# Editing an antibody against UPF0235 protein SAMN02745220_01382

Target, from Desulfocapsaceae: MSYLAINRDGSLLIRVYVQPKASRNSIIGIHDDALKIAVTSPPVDGKANQAVAGYLAKVLGVAKRDINLSSGQTSRRKVFQVSGKTMEEVHGLIESILAD

Starting antibody Fv, numbered sequentially along each chain: VH: EVQLVESGGGLIQPGGSLRLSCAASGFTISNKALSWVRQAPGKGLEWVSVISASGKTYYADSVKGRFTISRDNSKNTLYLQMSSLRAEDTAVYYCARDKGQYFDYWGQGTMVTVSS VL: DIQMTQSPFTLSASVGDRVTITCRASQSDFSTYNWYQQKPGKAPKLLIYAASNLHSGVPSRFSGSESGTDFTLTISSLQPEDFATYYCQQDNGIIATFGQGTKVEIK

The two are predicted to dock like this:
């Protein structure tokens, strides 16, 4: 699970690589130890961050407040902290999406 | 109120051993991450070691194999066992509460001097 | 591994000045970047975590930002109590690395 890690404090982290200018938000693969997510938003600033967090919350079945940006505010390489799901649960949900 | 109090520093000869303690109050250390960070006189900060919430341990390359981090949850205390000490280990040693990717509270430090 | 460079090493400034300190990563990564203040004989204090979040109790004249691989601490109007050494810190969730420090001195 190259895109998932347990932080030193026990929290779950998801490494994301953002691909902009898509027709819809979607998980499109794994890239360089990150989950590659296409987004419809412009590629920079807080709008892309909010779009990715909202999409992840929807995909993982958690509240928006349970997905928090941990790093990469202005980078395509982002890390989000996830609450309310285990590593195994998140991995299973993402693997199901990638298998389609 | 969160407090961290380091102790056990002192003067030691090269090759010697020393155990540092960090007593925590205002929170319980079980299932928390805690780090040691050191500062040589007149120099910058250097991360030394962490014990993670799950109990996994990691070390800076400069101390790997010589230092051991541990904790005693019943005493709410973090430890750093230092062995094979070298002159370059001379520093103030801080313990810090580790929020996973940053250090939000620090102790006052304890001085370790390694000199012949 | 990722190298980071903190600049400047020393900065002379007057009360009321706008002060900017930079931490530059050698390449883009998934690390968090944080800022600490340290006064002589005292422990470091957290100022900014995750590039731009103010830690509790830190005055609003402190701010952090990022642009690409450049991470910046800004003091909008320097106060007498702000003369100190500032450290950036990179953290990949496993290990932590500190910058060399920036000493802010009275001009």
């Amino acid at each position: 699970m190259s895109y998932l890690a347990i932080n030193r404090d026990g929290s779950l982290l998801i490494r994301v690589y953002v691909q902009p200018k898509a027709s819809r938000n979607s998980i499109i693969g794994i890239h360089d130890d990150a989950l590659k997510i296409a987004v419809t938003s412009p590629p920079v600033d807080g709008k892309a961050n909010q779009a990715v967090a909202g999409y992840l919350a929807k995909v993982l079945g958690v509240a928006k407040r349970d997905i928090n940006l941990s790093s990469g505010q202005t980078s395509r390489r982002k890390v989000f902290q996830v609450s309310g799901k285990t590593m195994e649960e998140v991995h299973g949900l993402i693997e199901s999406i990638l298998a389609d | 109120e969160v407090q961290l109090v380091e102790s056990g520093g002192g003067l030691i000869q090269p090759g010697g051993s020393l155990r540092l303690s960090c007593a925590a109050s205002g929170f319980t250390i079980s299932n928390k991450a805690l780090s040691w960070v050191r500062q040589a006189p007149g120099k910058g900060l250097e991360w030394v070691s962490v014990i993670s919430a799950s109990g996994k341990t990691y070390y800076a390359d400069s101390v790997k194999g010589r230092f051991t981090i541990s904790r005693d949850n019943s005493k709410n205390t973090l430890y750093l066992q230092m062995s094979s000490l070298r002159a370059e280990d001379t520093a103030v040693y801080y313990c810090a509460r580790d929020k996973g990717q940053y250090f939000d509270y620090w102790g006052q430090g304890t001085m370790v001097t390694v000199s012949s | 591994d990722i190298q980071m460079t903190q600049s400047p090493f020393t900065l002379s400034a007057s009360v009321g000045d706008r002060v900017t300190i930079t931490c530059r990563a050698s390449q883009s990564d998934f690390s968090t970047y944080n800022w600490y203040q340290q006064k002589p004989g005292k422990a470091p204090k957290l100022l900014i975590y995750a590039a731009s979040n103010l830690h509790s109790g830190v005055p609003s004249r402190f701010s952090g930002s990022e642009s690409g691989t450049d991470f910046t601490l800004t003091i909008s109007s320097l106060q007498p109590e702000d003369f100190a050494t500032y450290y950036c810190q990179q953290d990949n969730g496993i290990i932590a690395t500190f910058g060399q420090g920036t000493k802010v001195e009275i001009k």

All structures and outcomes here are a model's predictions about the interface, not laboratory measurements.

## Light-chain S to D at position 31

How does an acid in CDR-L1 compare with the parent, meaning the best design so far?

Prediction: The variant ranks lower and is dropped. Both side chains only graze target S71, so the contacts do not explain the loss.

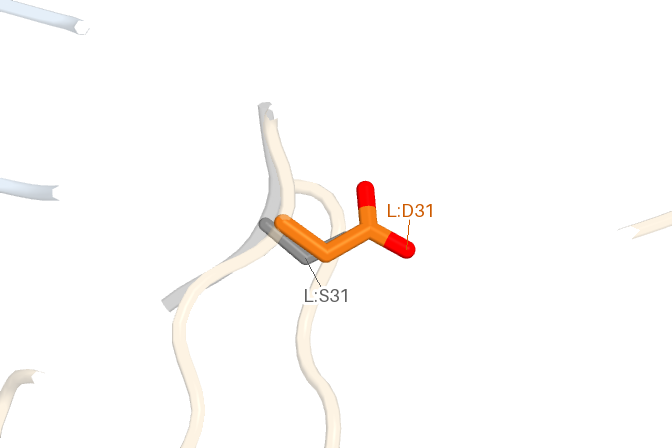
Light-chain S to D at position 31 has no target residue close enough to draw; close-ups show old side chains in gray, new ones in orange and target residues in blue. The close-ups each come from a single predicted structure, whose polar contacts are dashed; a bond that most other predictions lack is treated as absent in the text.

## Light-chain F to S at position 30

What happens when this CDR-L1 ring becomes a small polar group?

Prediction: The variant ranks far lower, with no reliable placement on the target. Light-chain F30 lies against target R15, A34, R77, K78 and V79, and its backbone hydrogen-bonds to target S71. In this parent, probably nothing makes up for the surface the ring covered, so F30 stays.

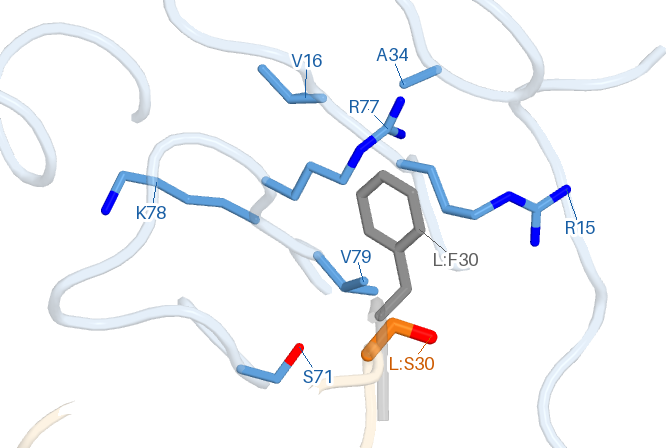
Light-chain F to S at position 30 is shown with target R15, A34, S71, R77, K78 and V79.

## Heavy-chain A to D at position 53; light-chain S to H at 28, F to L at 30 and D to I at 91

What do these edits across CDR-H2, CDR-L1 and CDR-L3 do together?

Prediction: They are predicted to be neutral, and the parent stays. Heavy-chain D53 shifts a backbone hydrogen bond from target R8 to D9. Light-chain H28 loses faint contacts, L30 still covers target R15, R77 and V79, and I91 rests against target R8 in place of a salt bridge. Gains elsewhere, including heavy-chain Q101 against target L13, may offset the losses.

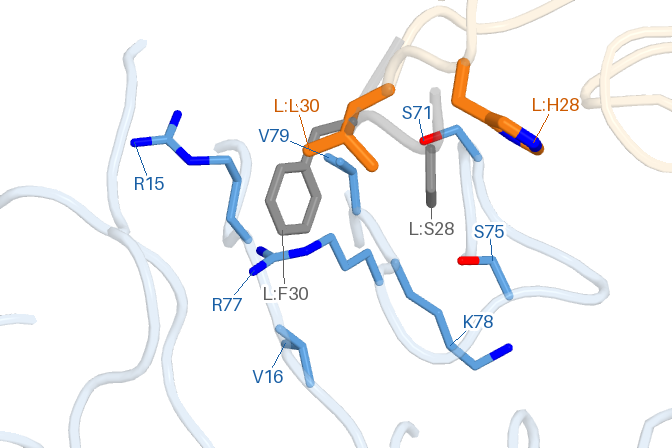
Light-chain F to L at position 30 and S to H at 28 appear with target R15, S75, R77 and V79.

## Light-chain I to Y at position 94

How does an aromatic residue fare here in CDR-L3?

Prediction: The ranking is about the same, and the edit is not kept. Light-chain I94 brushes target R8, while Y94 brushes target A5 and R8. The ring apparently finds little to settle against.

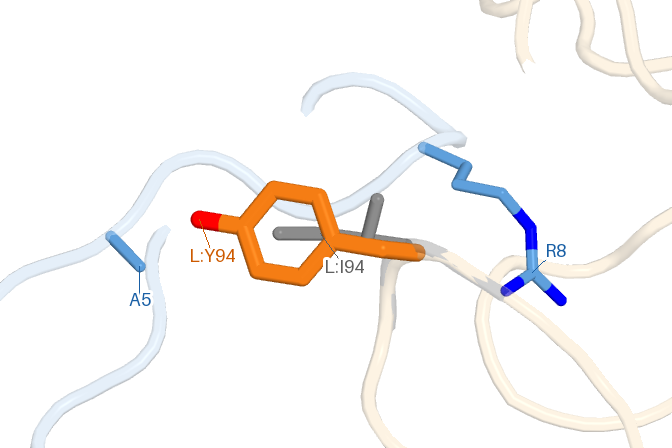
Light-chain I to Y at position 94 is shown with target A5 and R8.

## Light-chain F to Y at position 30

What does adding a hydroxyl to the CDR-L1 ring do?

Prediction: The edit is predicted to strengthen binding, and the variant becomes the parent. Light-chain Y30 covers the same target residues as F30, although its backbone bond to target S71 disappears. Light-chain S28 now rests against target R77. A ring with a polar tip may suit these basic side chains, which have nonpolar stems and charged ends.

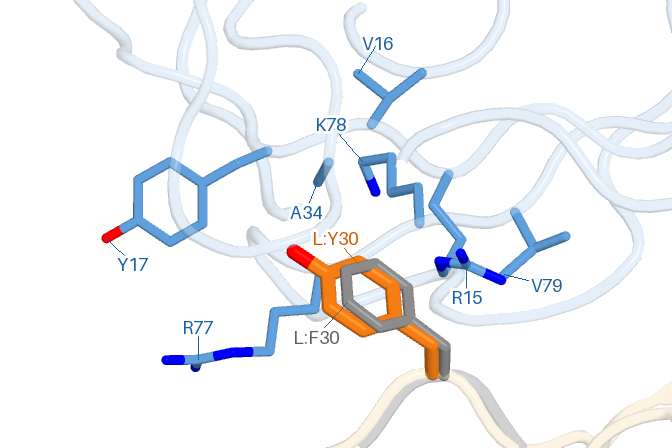
Light-chain F to Y at position 30 appears with target R15, Y17, A34, R77, K78 and V79.

## Light-chain Y to E at position 30

How does an acid compare with the ring?

Prediction: The variant is expected to be a weaker binder, so Y30 stays. Light-chain E30 forms salt bridges with target R15 and R77 and a backbone bond to S71, but no longer lies against target A34, R77 or K78. Here, charge pairing seems not to repay the lost coverage.

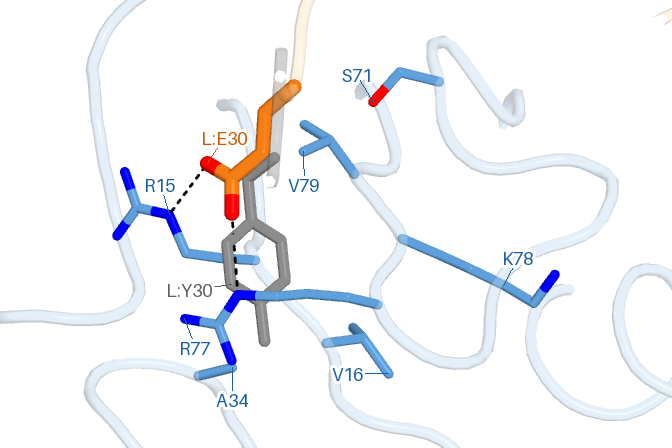
Light-chain Y to E at position 30 is shown with target R15, A34, S71, R77, K78 and V79.

## Heavy-chain S to P at position 52, D to E at 98 and G to A at 100; light-chain S to W at 31

What follows from changing CDR-H2, CDR-H3 and CDR-L1 together?

Prediction: The variant ranks far lower and is discarded, with its binding position uncertain. In the parent, heavy-chain S52 touches target R8, D98 forms a salt bridge with it, and the G100 backbone hydrogen-bonds to it. The backbone of light-chain S31 bonds to target S71. Added bulk could disturb either site, but no single edit can be blamed.

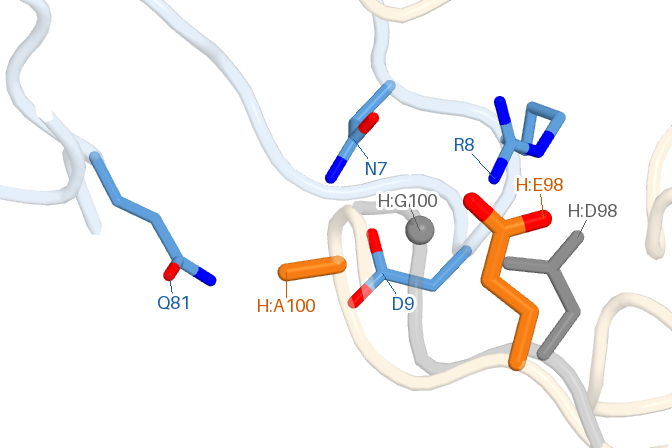
Heavy-chain G to A at position 100 and D to E at 98 are overlaid on the parent's pose near target N7, R8, D9 and Q81.

## Heavy-chain A to L at position 33 and F to V at 103; light-chain T to Y at 32 and D to G at 91

How does the antibody respond to larger residues in CDR-H1 and CDR-L1 and smaller ones in both CDR3 loops?

Prediction: The combination is predicted to be strongly deleterious and is dropped; no dependable complex emerges. In the parent, heavy-chain A33 touches target R8, heavy-chain F103 grazes it, and light-chain D91 pairs with its charge. Light-chain T32 hydrogen-bonds to the target S70 backbone. Reshaping the surroundings of R8 may be responsible, though the effects cannot be separated.

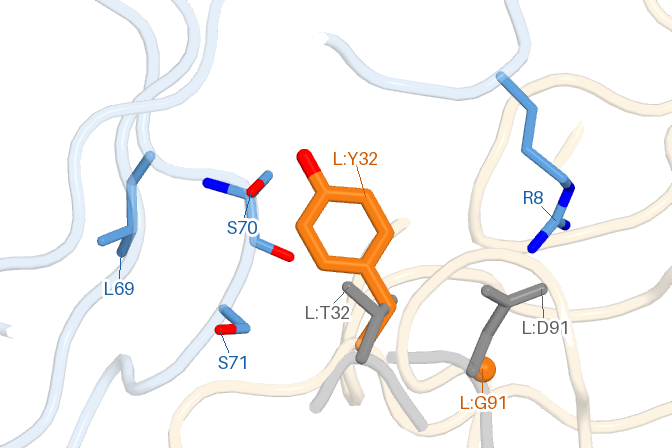
Light-chain T to Y at position 32 and D to G at 91 are overlaid on the parent's pose near target R8, S70 and S71.

## Heavy-chain D to Y at position 98

What happens when a polar ring replaces this CDR-H3 acid?

Prediction: The variant is predicted to bind much more weakly, so D98 stays. Heavy-chain Y98 hydrogen-bonds to target N7 and R8 and touches R8 and D9, but the salt bridge to R8 is gone. Target R8 also leaves heavy-chain A33, S52 and A53 for W47 and Y58. The new contacts apparently cannot replace a compact countercharge.

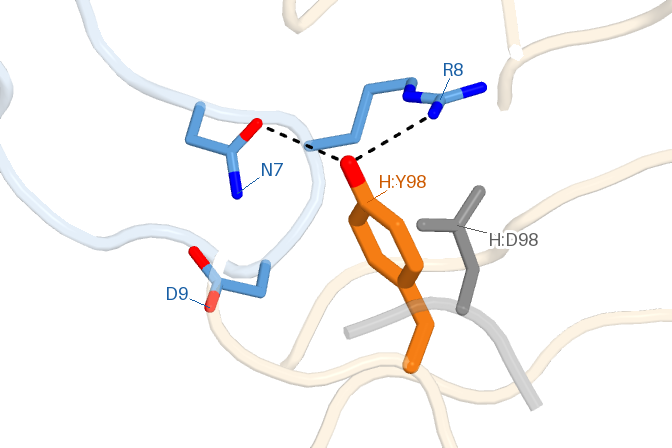
Heavy-chain D to Y at position 98 appears with target N7, R8 and D9.

## Heavy-chain G to W at position 100

What does a large side chain do at this point in CDR-H3?

Prediction: This variant ranks far lower and is set aside, with no clear docking arrangement. The backbone of heavy-chain G100 hydrogen-bonds to target R8. That close approach may require glycine's small size or flexibility, consistent with the earlier combination containing A100.

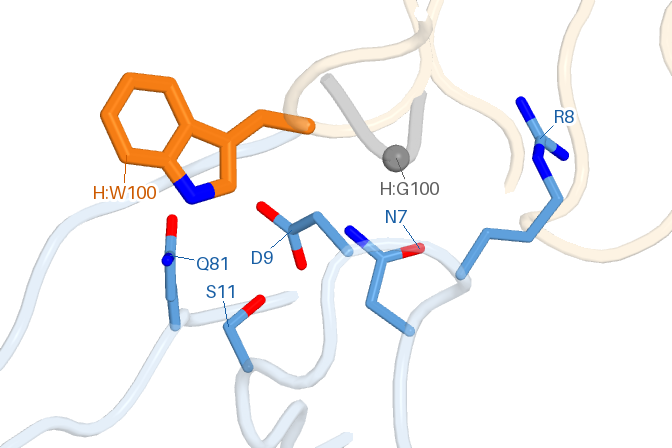
Heavy-chain G to W at position 100 is overlaid on the parent's pose near target N7, R8, D9, S11 and Q81.

## Heavy-chain D to F at position 98

How does a nonpolar ring fare at this CDR-H3 position?

Prediction: The edit is predicted to weaken binding, though less than Y did, and is not kept. Heavy-chain F98 touches target R8 without a salt bridge, and the backbone of heavy-chain G100 switches from target R8 to N7 and D9. Both aromatic variants suggest that the acid matters.

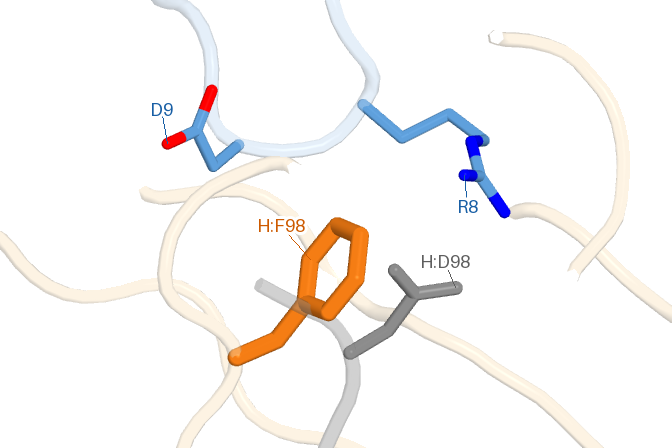
Heavy-chain D to F at position 98 is shown with target R8 and D9.

## Light-chain S to N at position 52

What is the effect of an amide in CDR-L2?

Prediction: The edit is predicted to be neutral, and the parent stands. Either residue only skims target Q73, so this position probably contributes little.

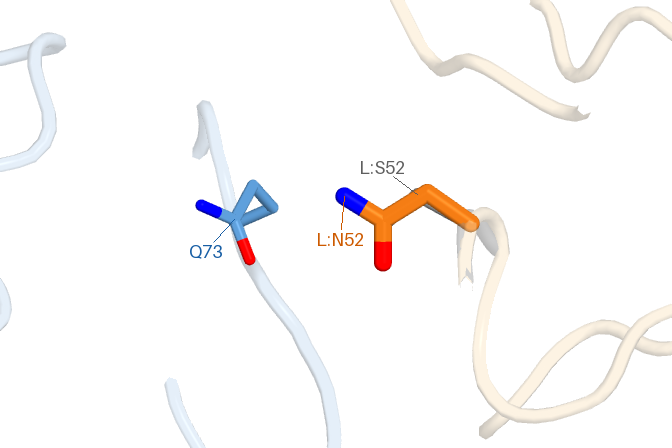
Light-chain S to N at position 52 appears with target Q73.

## Light-chain N to F at position 92

What comes of exchanging this CDR-L3 amide for a ring?

Prediction: The variant is predicted to bind more tightly and becomes the parent. Light-chain N92 has no lasting target contact, whereas F92 lies across target strand residues A5, L13, R15 and V79. Burying this largely nonpolar patch probably explains the gain. Target R8 also moves from heavy-chain A33, S52 and A53 toward W47 and F103.

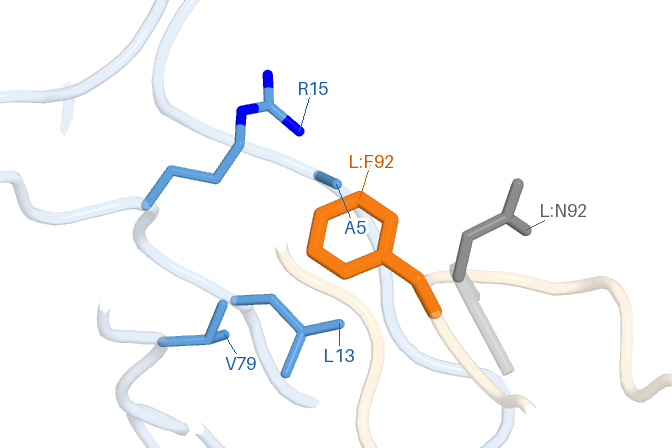
Light-chain N to F at position 92 is shown with target A5, L13, R15 and V79.

## Light-chain T to V at position 32

What happens when a methyl replaces this CDR-L1 hydroxyl?

Prediction: The variant ranks lower, so T32 stays. Light-chain T32 hydrogen-bonds to the target S70 backbone, while V32 only brushes target S70 and S71. Since the shapes are similar, losing the hydroxyl is the likely cause.

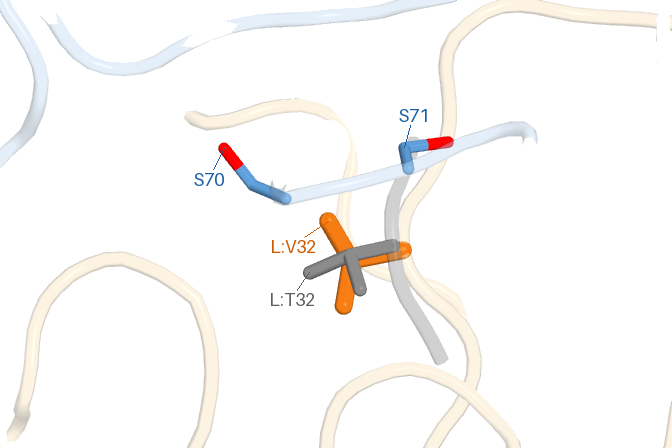
Light-chain T to V at position 32 appears with target S70 and S71.

## Light-chain G to E at position 93

How does an acid fare in this part of CDR-L3?

Prediction: The variant is expected to be a much weaker binder and is dropped. Light-chain G93 skims target I6, N7, R8 and L13. E93 gains a salt bridge with target R15 and touches A5, but light-chain F92 loses target A5 and heavy-chain Q101 loses target L13. The new side chain probably disrupts a close fit.

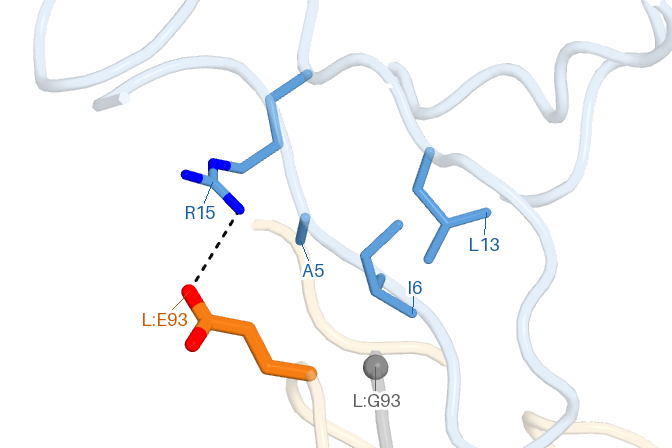
Light-chain G to E at position 93 is shown with target A5, I6, L13 and R15.

## Heavy-chain S to Q at position 52; light-chain D to R at 29, Y to G at 30 and S to D at 31

What results from changing CDR-H2 along with a stretch of CDR-L1?

Prediction: The variant ranks higher and becomes the parent. Heavy-chain S52 touches target D9, whereas Q52 also hydrogen-bonds to the backbone of target N7 and R8. Light-chain R29, replacing a residue with no stable contact, forms a salt bridge with target D33, though it sits near the like charge of target R15. Light-chain D31 pairs with that R15. Light-chain G30 gives up the ring's contacts but keeps a backbone bond to target S71, while light-chain T32 loses its bond to target S70.

Earlier, D31 alone and shrinking position 30 to S both ranked lower. The new charge pairs, together with light-chain F92 covering target R15 and V79, may make the ring dispensable, but no edit can be credited individually.

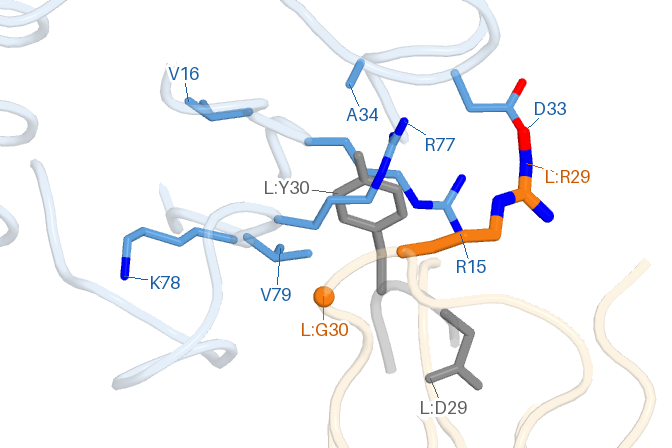
Light-chain Y to G at position 30 and D to R at 29 appear with target R15, D33, A34, R77 and V79.

## What the predictions favor

This last variant is the best overall, ranking far above the start with a confidently modelled interface. It carries heavy-chain Q52 and light-chain R29, G30, D31 and F92.

Final sequence: VH: EVQLVESGGGLIQPGGSLRLSCAASGFTISNKALSWVRQAPGKGLEWVSVIQASGKTYYADSVKGRFTISRDNSKNTLYLQMSSLRAEDTAVYYCARDKGQYFDYWGQGTMVTVSS VL: DIQMTQSPFTLSASVGDRVTITCRASQSRGDTYNWYQQKPGKAPKLLIYAASNLHSGVPSRFSGSESGTDFTLTISSLQPEDFATYYCQQDFGIIATFGQGTKVEIK

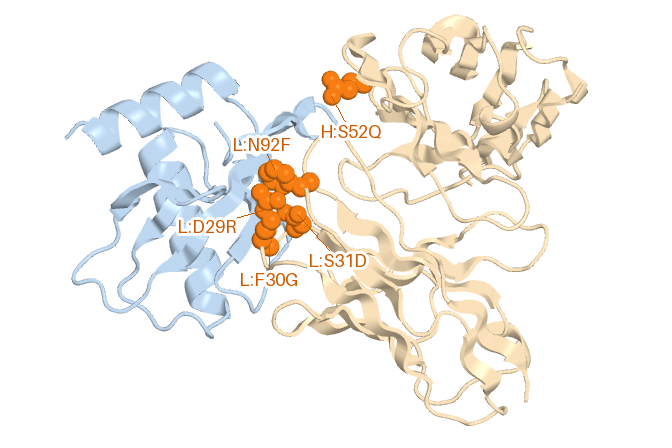
The final complex shows the target in pale blue, the antibody in pale orange and side chains that differ from the start as orange spheres.

The predictions favor enclosing target R8 with acids at heavy-chain 98 and light-chain 91, the backbone of heavy-chain G100, and nearby aromatic side chains. The evidence is firmest for heavy-chain D98 and G100, since light-chain D91 is replaceable in one combination.

On the target's strands, they favor an aromatic residue at light-chain 92 over A5, L13, R15 and V79, with glycine beside it at 93. CDR-L1 can offer either a ring at position 30, preferably Y, or the R29, G30 and D31 combination that pairs with target D33 and R15, tested only alongside heavy-chain Q52 and light-chain F92. At light-chain 32, T is preferred to V.

They disfavor rings at heavy-chain 98, bulk at heavy-chain 100, shrinking light-chain 30 without compensation, and salt bridges gained at the expense of a close fit.